# Reading a nanobody interface on an IS200-like transposase domain

The target is a bacterial protein containing a transposase IS200-like domain. The site is a face of beta strands, along with nearby helical residues.

Target sequence: MSHTFSQLLYHLVFSTKDREALIHPGLRDDLYPYIAGIVRNERGTLLAIGGMPDHVHLLVRLKPVVCLSDLLRSVKANSSGWIP

Starting nanobody: QVQLVETGGGLVQAGGSLRLSCAASGRTISNYYLAWFRQAPGTEREFVALILPSGFALYADSVKGRFVISRDNDKNMAYLQMNSLKSEDTAIYYCGAVKDNGRSVSPLFGSLAYWGQGTQVTVSS

Modelled complex:
């Protein structure tokens, strides 16, 4: 059962509505730190973030007690107002 | 059933460059996440870089702008180009692979991952 990590790692993808190319460099520079804050508030560790104008990739490390579905909901709900 | 072998480690002076290779066998890795992790003595293994099947790459902040991960699906290889090396980059570097499940949420690098045996990188002052 022993593995390299004591915590779970996840790759998460969030897309804009209808895959519209809305996350331009100016918005990205504000959105990415905002997402990092959400992940931290949900007791996760954001290991990496990146993306394209139509989606965002996250690599997160979660303790086993953290509910992944709550994290996903929180990121999506709190970031949806940033994208017109 | 995927075997991974890292090569290209060695001793290099600070400011120098080194290219690591990860050869995969047993299965084609075109639909796998590929990653590099590293571990210094007395520390936990830490994330360095990840490359998706699509070729999109993610990096730890500590290596952004200095390291480049890449893949060659035809040769079943992953690579890590390391530039502007620092003494804190000294570690054993491990290549990892995990199959992409095609979903927007993918558990990575737990019990489903394949790992190489690692290659030592030592950066001298």
């Amino acid at each position: 059962m022993s593995h390299t990590f004591s915590q779970l790692l996840y790759h998460l993808v969030f897309s804009t509505k209808d895959r519209e190319a809305l996350i331009h460099p100016g918005l990205r520079d504000d959105l990415y730190p905002y997402i990092a804050g959400i992940v931290r508030n949900e007791r996760g560790t954001l290991l990496a973030i990146g993306g394209m104008p139509d989606h965002v990739h996250l690599l997160v490390r979660l303790k086993p007690v953290v509910c992944l579905s709550d994290l996903l909901r929180s990121v999506k709900a709190n970031s949806s107002g940033w994208i017109p | 059933q995927v075997q991974l072998v890292e090569t290209g480690g060695g001793l290099v002076q600070a400011g120098g460059s080194l290219r690591l290779s990860c050869a995969a066998s047993g299965r084609t890795i075109s639909n796998y996440y590929l990653a590099w992790f590293r571990q210094a003595p007395g520390t936990e293994r830490e994330f360095v870089a990840l490359i998706l099947p699509s070729g999109f790459a993610l990096y730890a902040d500590s290596v952004k702008g200095r390291f480049v991960i890449s893949r060659d699906n035809d040769k079943n290889m992953a690579y890590l180009q390391m530039n502007s090396l620092k003494s804190e980059d000294t570690a054993i570097y491990y290549c990892g692979a995990v199959k992409d499940n095609g979903r927007s949420v993918s558990p990575l690098f737990g019990s489903l991952a394949y790992w190489g045996q690692g290659t030592q990188v030592t950066v001298s002052s």

Numbering runs sequentially along each chain, without an antibody scheme. All structures and binding outcomes here are computed, not measured. Each step makes replacements in the best design so far and is judged against it.

## CDR2 and the flanks of CDR3

Problem: Binder F56 lies against target G50, G51 and H57, and binder S111 against target H3. Is F56Q/S111Y predicted to bind less well than the starting design?

Solution: Yes, less well. Q56 only grazes its patch, and Y111 finds no lasting partner. Glycines leave a flat surface, which probably suits a ring better than a flexible amide.

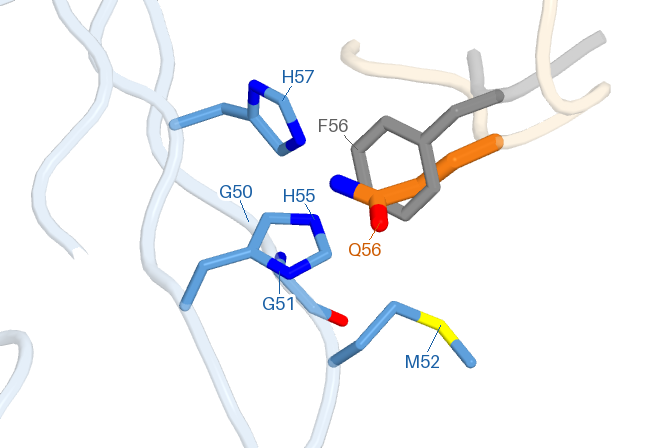
F56Q beside target G50, G51 and H57, with the old side chain gray, the new one orange and target residues blue. In every panel, a dashed line is a polar contact in that particular model; the text follows the consensus of the predictions, so the two can differ.

Problem: Binder L50 brushes target L59, and binder F109 rests on target L9. For predicted binding, is L50E/F109Y an upgrade or a downgrade?

Solution: A downgrade, with no reliable pose. Both replacements add polar groups near leucines, where shedding water may be costly.

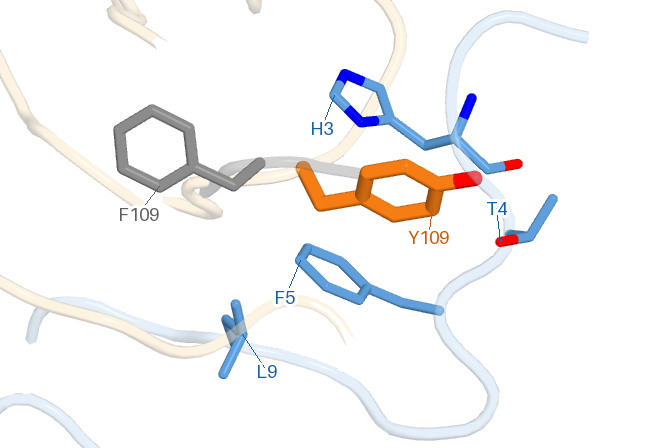
F109Y with target F5 and L9.

Problem: Binder L58 contacts target A48, I49 and H57, while the backbone of binder S104 hydrogen-bonds to target V13. What does L58I/S104W do to target engagement?

Solution: Predicted engagement is far weaker, and the binder cannot be placed confidently. Isoleucine's earlier branch or tryptophan's bulk could be responsible.

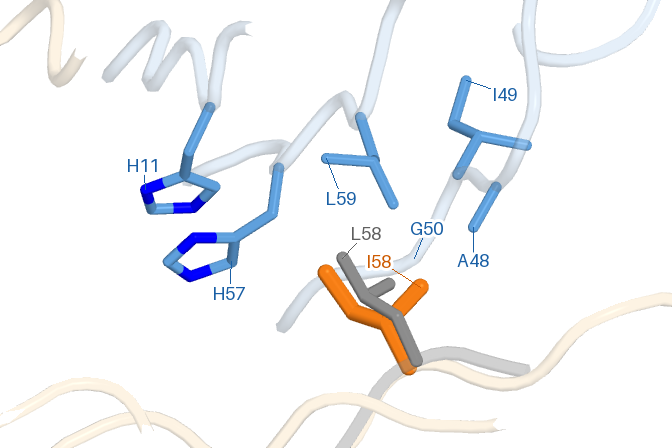
L58I with target A48, I49 and H57.

## The CDR3 strand and its neighbors

Problem: Binder S104 and S106 pair backbone to backbone with target V13 and H11. Is S104K/S106A expected to bind less well than the best design so far?

Solution: No, it is expected to bind better, and it is carried forward. Both backbone bonds persist, and K104 now leans on target V13. That added contact may outweigh placing a positive charge near target R19, though A106 could also contribute.

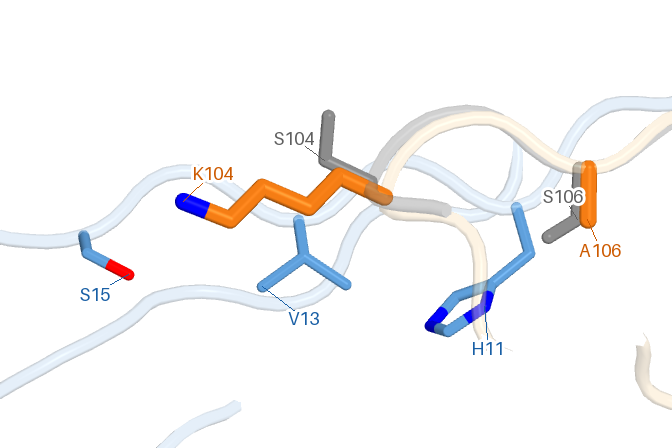
S104K/S106A with target H11, V13 and S15.

Problem: Binder F56 covers target G50, G51 and H57. Binder L108 touches target L9 and H11 and shares a backbone bond with L9. Is F56G/L108F a predicted upgrade or downgrade?

Solution: A large downgrade, without a trustworthy pose. Glycine strips away a contact surface, while phenylalanine may crowd the paired strands.

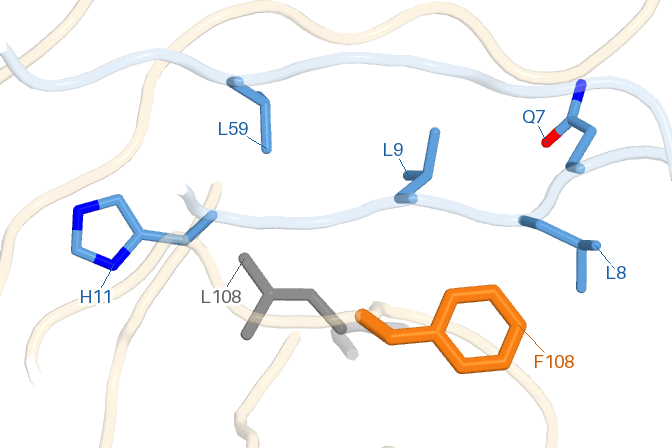
L108F, laid onto the earlier design's pose, with target L9, H11 and L59.

Problem: Binder L58 sits over target A48, I49 and H57, and binder L108 over target L9 and H11. Predict the consequence of L58D/L108V for engagement.

Solution: Probably far weaker engagement, and no dependable pose emerges. Aspartate puts a charge on a largely nonpolar patch, a plausible cost, but this pair cannot separate it from the valine's effect.

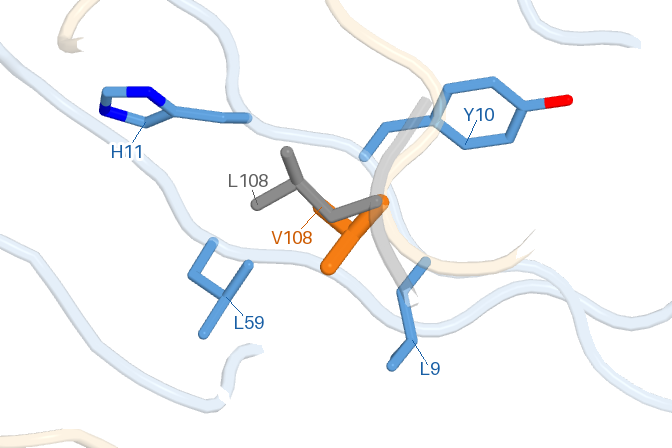
L108V with target L9, Y10 and H11.

Problem: Binder A106 has a backbone bond to target H11, and binder F109 contacts target L9. Would A106L/F109L bind less well in the model?

Solution: No, about as well, so it is not kept. Both interactions survive. Binder V105 gains target Y10 and binder L108 gains target L59, while binder L52 loses target H11. These changes may roughly cancel.

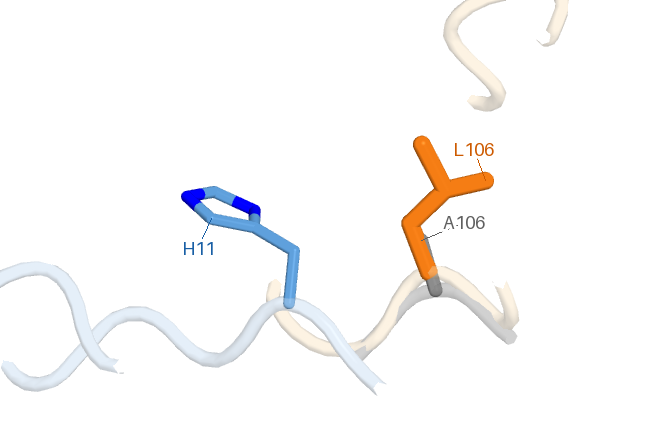
A106L with target H11.

Problem: Binder Y33 touches and hydrogen-bonds to target H11, and binder L108 contacts target L9 and H11. Is Y33A/L108Y a computed upgrade or downgrade?

Solution: A large downgrade, and the pose is unresolved. Alanine cannot supply tyrosine's hydrogen bond, and a ring at 108 may again be too bulky.

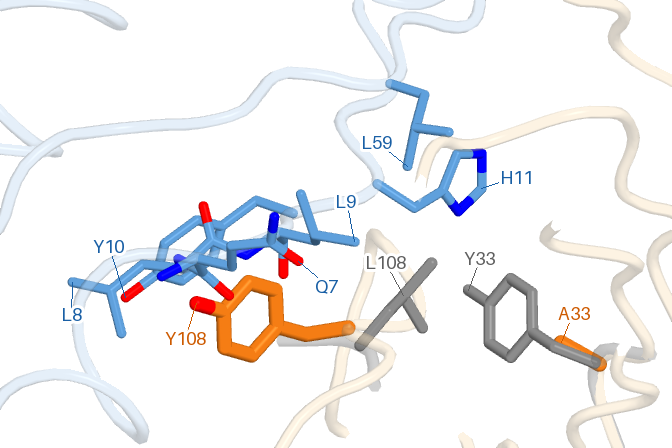
Y33A/L108Y, laid onto the earlier design's pose, with target L9, Y10 and H11.

## Around target H11

Problem: Binder Y33 hydrogen-bonds to target H11, while binder L50 skims target L59. What follows from Y33L/L50W for engagement?

Solution: Far weaker predicted engagement. Both new side chains touch target H11, but the hydrogen bond is gone. Binder L58 loses target H57, although binder L52 and F109 gain contacts. Extra nonpolar contact apparently fails to make up for the losses.

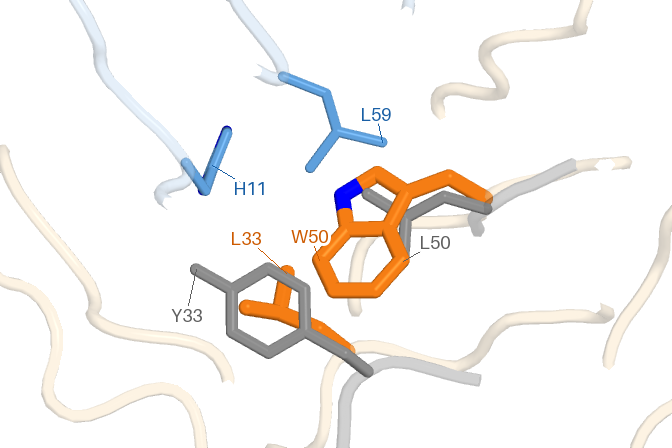
Y33L/L50W with target H11 and L59.

Problem: Binder A106 and L108 form backbone bonds with target H11 and L9, and L108 also rests against both. Is A106Q/L108V predicted to bind less well?

Solution: No, better, and it becomes the best design so far. The backbone bonds hold, V108 adds target Y10, and binder L58 adds target G50. Valine's compact shape and preference for strands may help, though Q106 may share the credit. This also points to L58D as the likely liability in the earlier L58D/L108V pair.

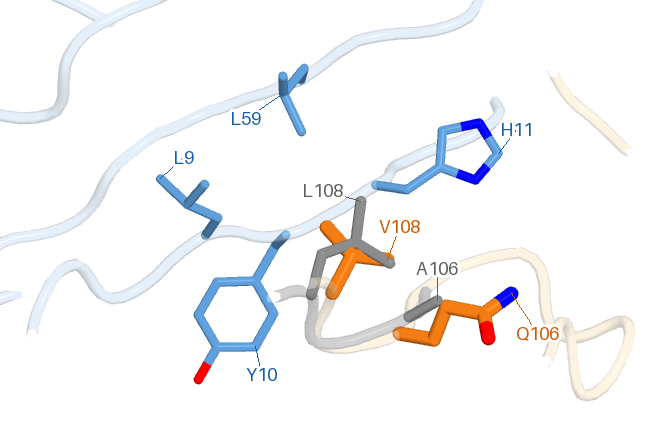
A106Q/L108V with target L9, Y10 and H11.

Problem: Binder V98 has no persistent target contact. Binder K104 touches target V13, pairs with its backbone and lies near target R19. Is V98S/K104E a predicted upgrade or downgrade?

Solution: An upgrade, and both replacements stay. E104 keeps the V13 interactions, while S98 remains out of contact. Binder V108 loses target H11, and a backbone hydrogen bond between binder R45 and target Q7 disappears. Relief of repulsion with R19 is a plausible reason for the gain, though S98 could act indirectly.

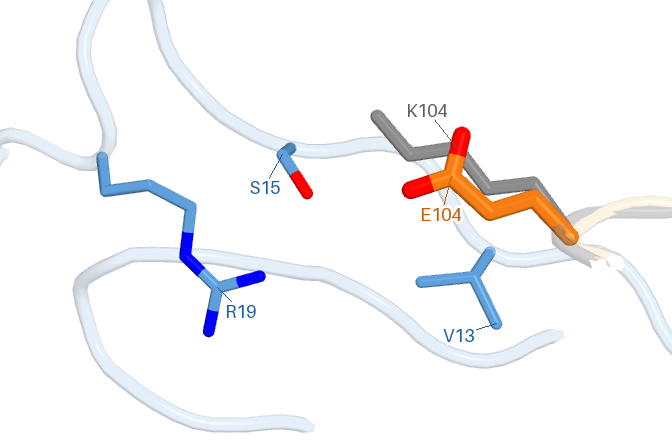
K104E with target V13, S15 and R19.

Problem: Binder P107 rests on target Y10, and binder V108 on target L9 and Y10. How does P107I/V108M affect engagement?

Solution: It probably weakens it. I107 still meets Y10. M108 keeps its backbone bond but trades side-chain contact with L9 and Y10 for target H11 and L59. That shift, or losing proline's rigidity, may explain the decline.

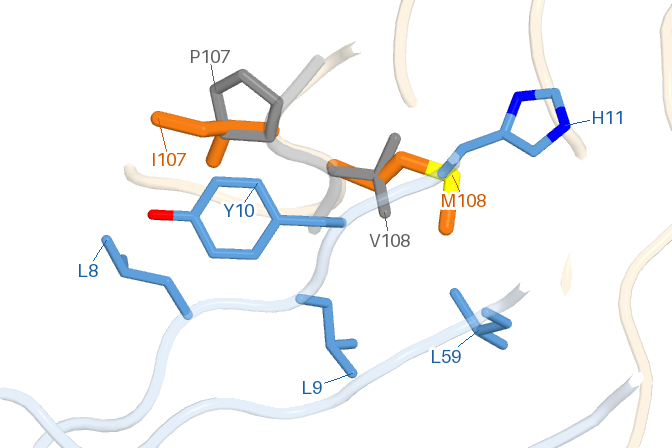
P107I/V108M with target L9, Y10, H11 and L59.

## CDR2 across the target's sheet

Problem: Binder L52 touches target H11, and binder L58 spans target A48, I49, G50 and H57. Is L52F/L58G expected to bind less well?

Solution: Yes, far less well. The pose shifts. F52 reaches target H57 as well as H11, but G58 only grazes target L47 and A48. Binder F47 loses target A48, and binder F56 swaps target G51 for I49. Removing the leucine at 58 probably unseats this face.

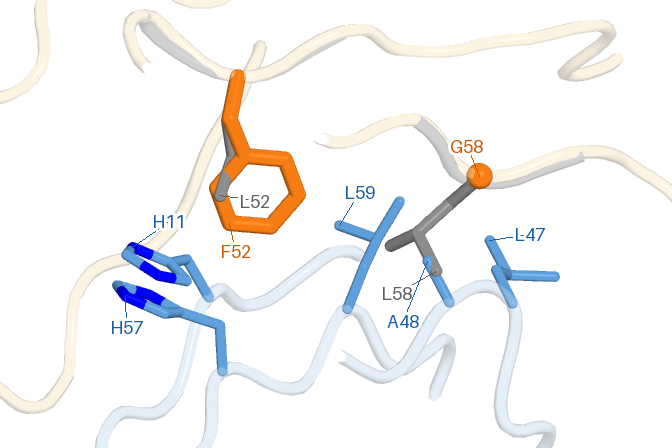
L52F/L58G, with the old binder laid onto the new pose, beside target H11, A48 and H57.

Problem: Binder L50 now rests on target L59, and binder L58 covers target A48, I49, G50 and H57. Is L50E/L58V a modelled upgrade or downgrade?

Solution: A large downgrade. E50 makes only glancing contacts, V58 retains just A48, and binder Y33 loses its hydrogen bond to target H11. Binder E104 leaves its side-chain contact with target V13 and gains a salt bridge to target K76. That and other new contacts seem too little to offset a shorter side chain at 58 and a charge near L59.

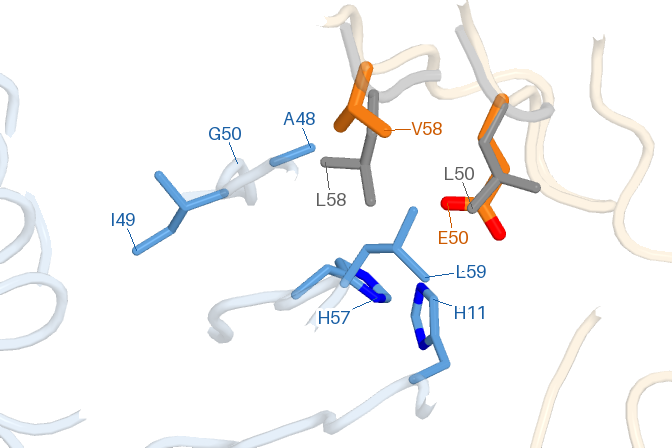
L50E/L58V with target H11, A48, H57 and L59.

Problem: Binder L52 contacts target H11, and binder F56 lies over target G50, G51 and H57. Predict the effect of L52V/F56Y on engagement.

Solution: Probably weaker engagement. Yet V52 still touches H11, and Y56 keeps its patch, adds target M52 and hydrogen-bonds to the backbone of target G51. The contacts do not explain this result.

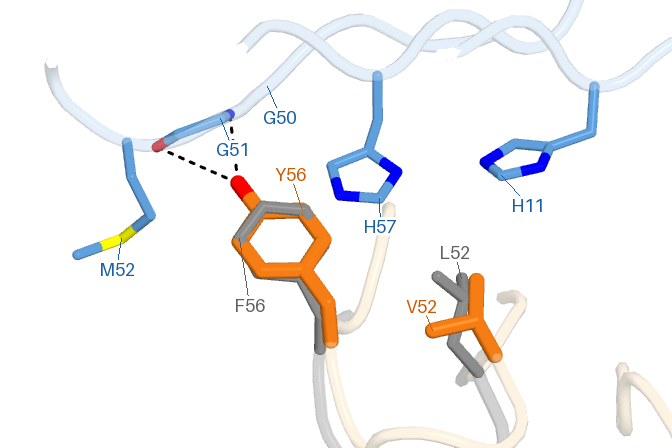
L52V/F56Y with target H11, G51, M52 and H57.

Problem: Binder L58 spans target A48, I49, G50 and H57, and binder Q106 has a backbone bond to target H11. Is L58Y/Q106N predicted to bind less well?

Solution: Yes, far less well. N106 keeps its bond. Y58 hydrogen-bonds to target H57 but gives up A48 and I49. Binder F56 loses target G50 and H57, and binder E104 loses side-chain contact with target V13. The larger ring probably displaces its neighbor at 56.

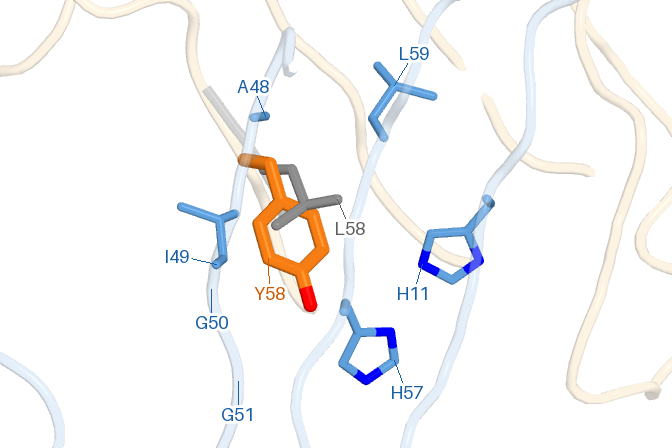
L58Y with target A48, I49, G50 and H57.

## What this target wants

The best design overall is V98S/S104E/S106Q/L108V. It is predicted to bind far better than the start, with moderate confidence in its interface.

Final sequence: QVQLVETGGGLVQAGGSLRLSCAASGRTISNYYLAWFRQAPGTEREFVALILPSGFALYADSVKGRFVISRDNDKNMAYLQMNSLKSEDTAIYYCGASKDNGREVQPVFGSLAYWGQGTQVTVSS

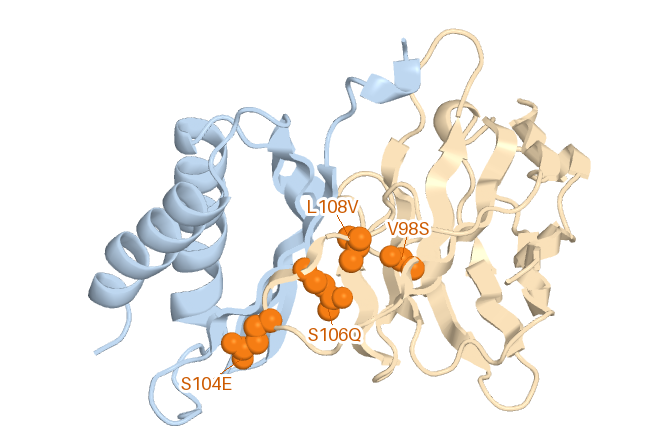
The final complex, with the target pale blue, the binder pale orange and side chains that differ from the start as orange spheres.

The predictions favor a CDR3 whose backbone at 104, 106 and 108 pairs with target V13, H11 and L9. Glutamate suits 104, near target R19, while 106 seems tolerant and does well as glutamine. Binder V105 supplies nonpolar contact with target L12, L68 and L72, and binder P107 and V108 cover target Y10. Rings and methionine at 108 appear only in poorer designs.

Elsewhere, the predictions favor keeping binder Y33 as a hydrogen-bond partner for target H11, with binder L52 alongside. Binder F47 and L50 give nonpolar cover to target L59, and binder F56 lies over the target's glycines. Leucine looks especially important at 58, where every alternative comes with far weaker predicted binding.

Since replacements come in pairs, these preferences are inferences. They argue against acids at 50 or 58, against removing the ring at 33 or 56, and against trading a close nonpolar fit for a new polar bond.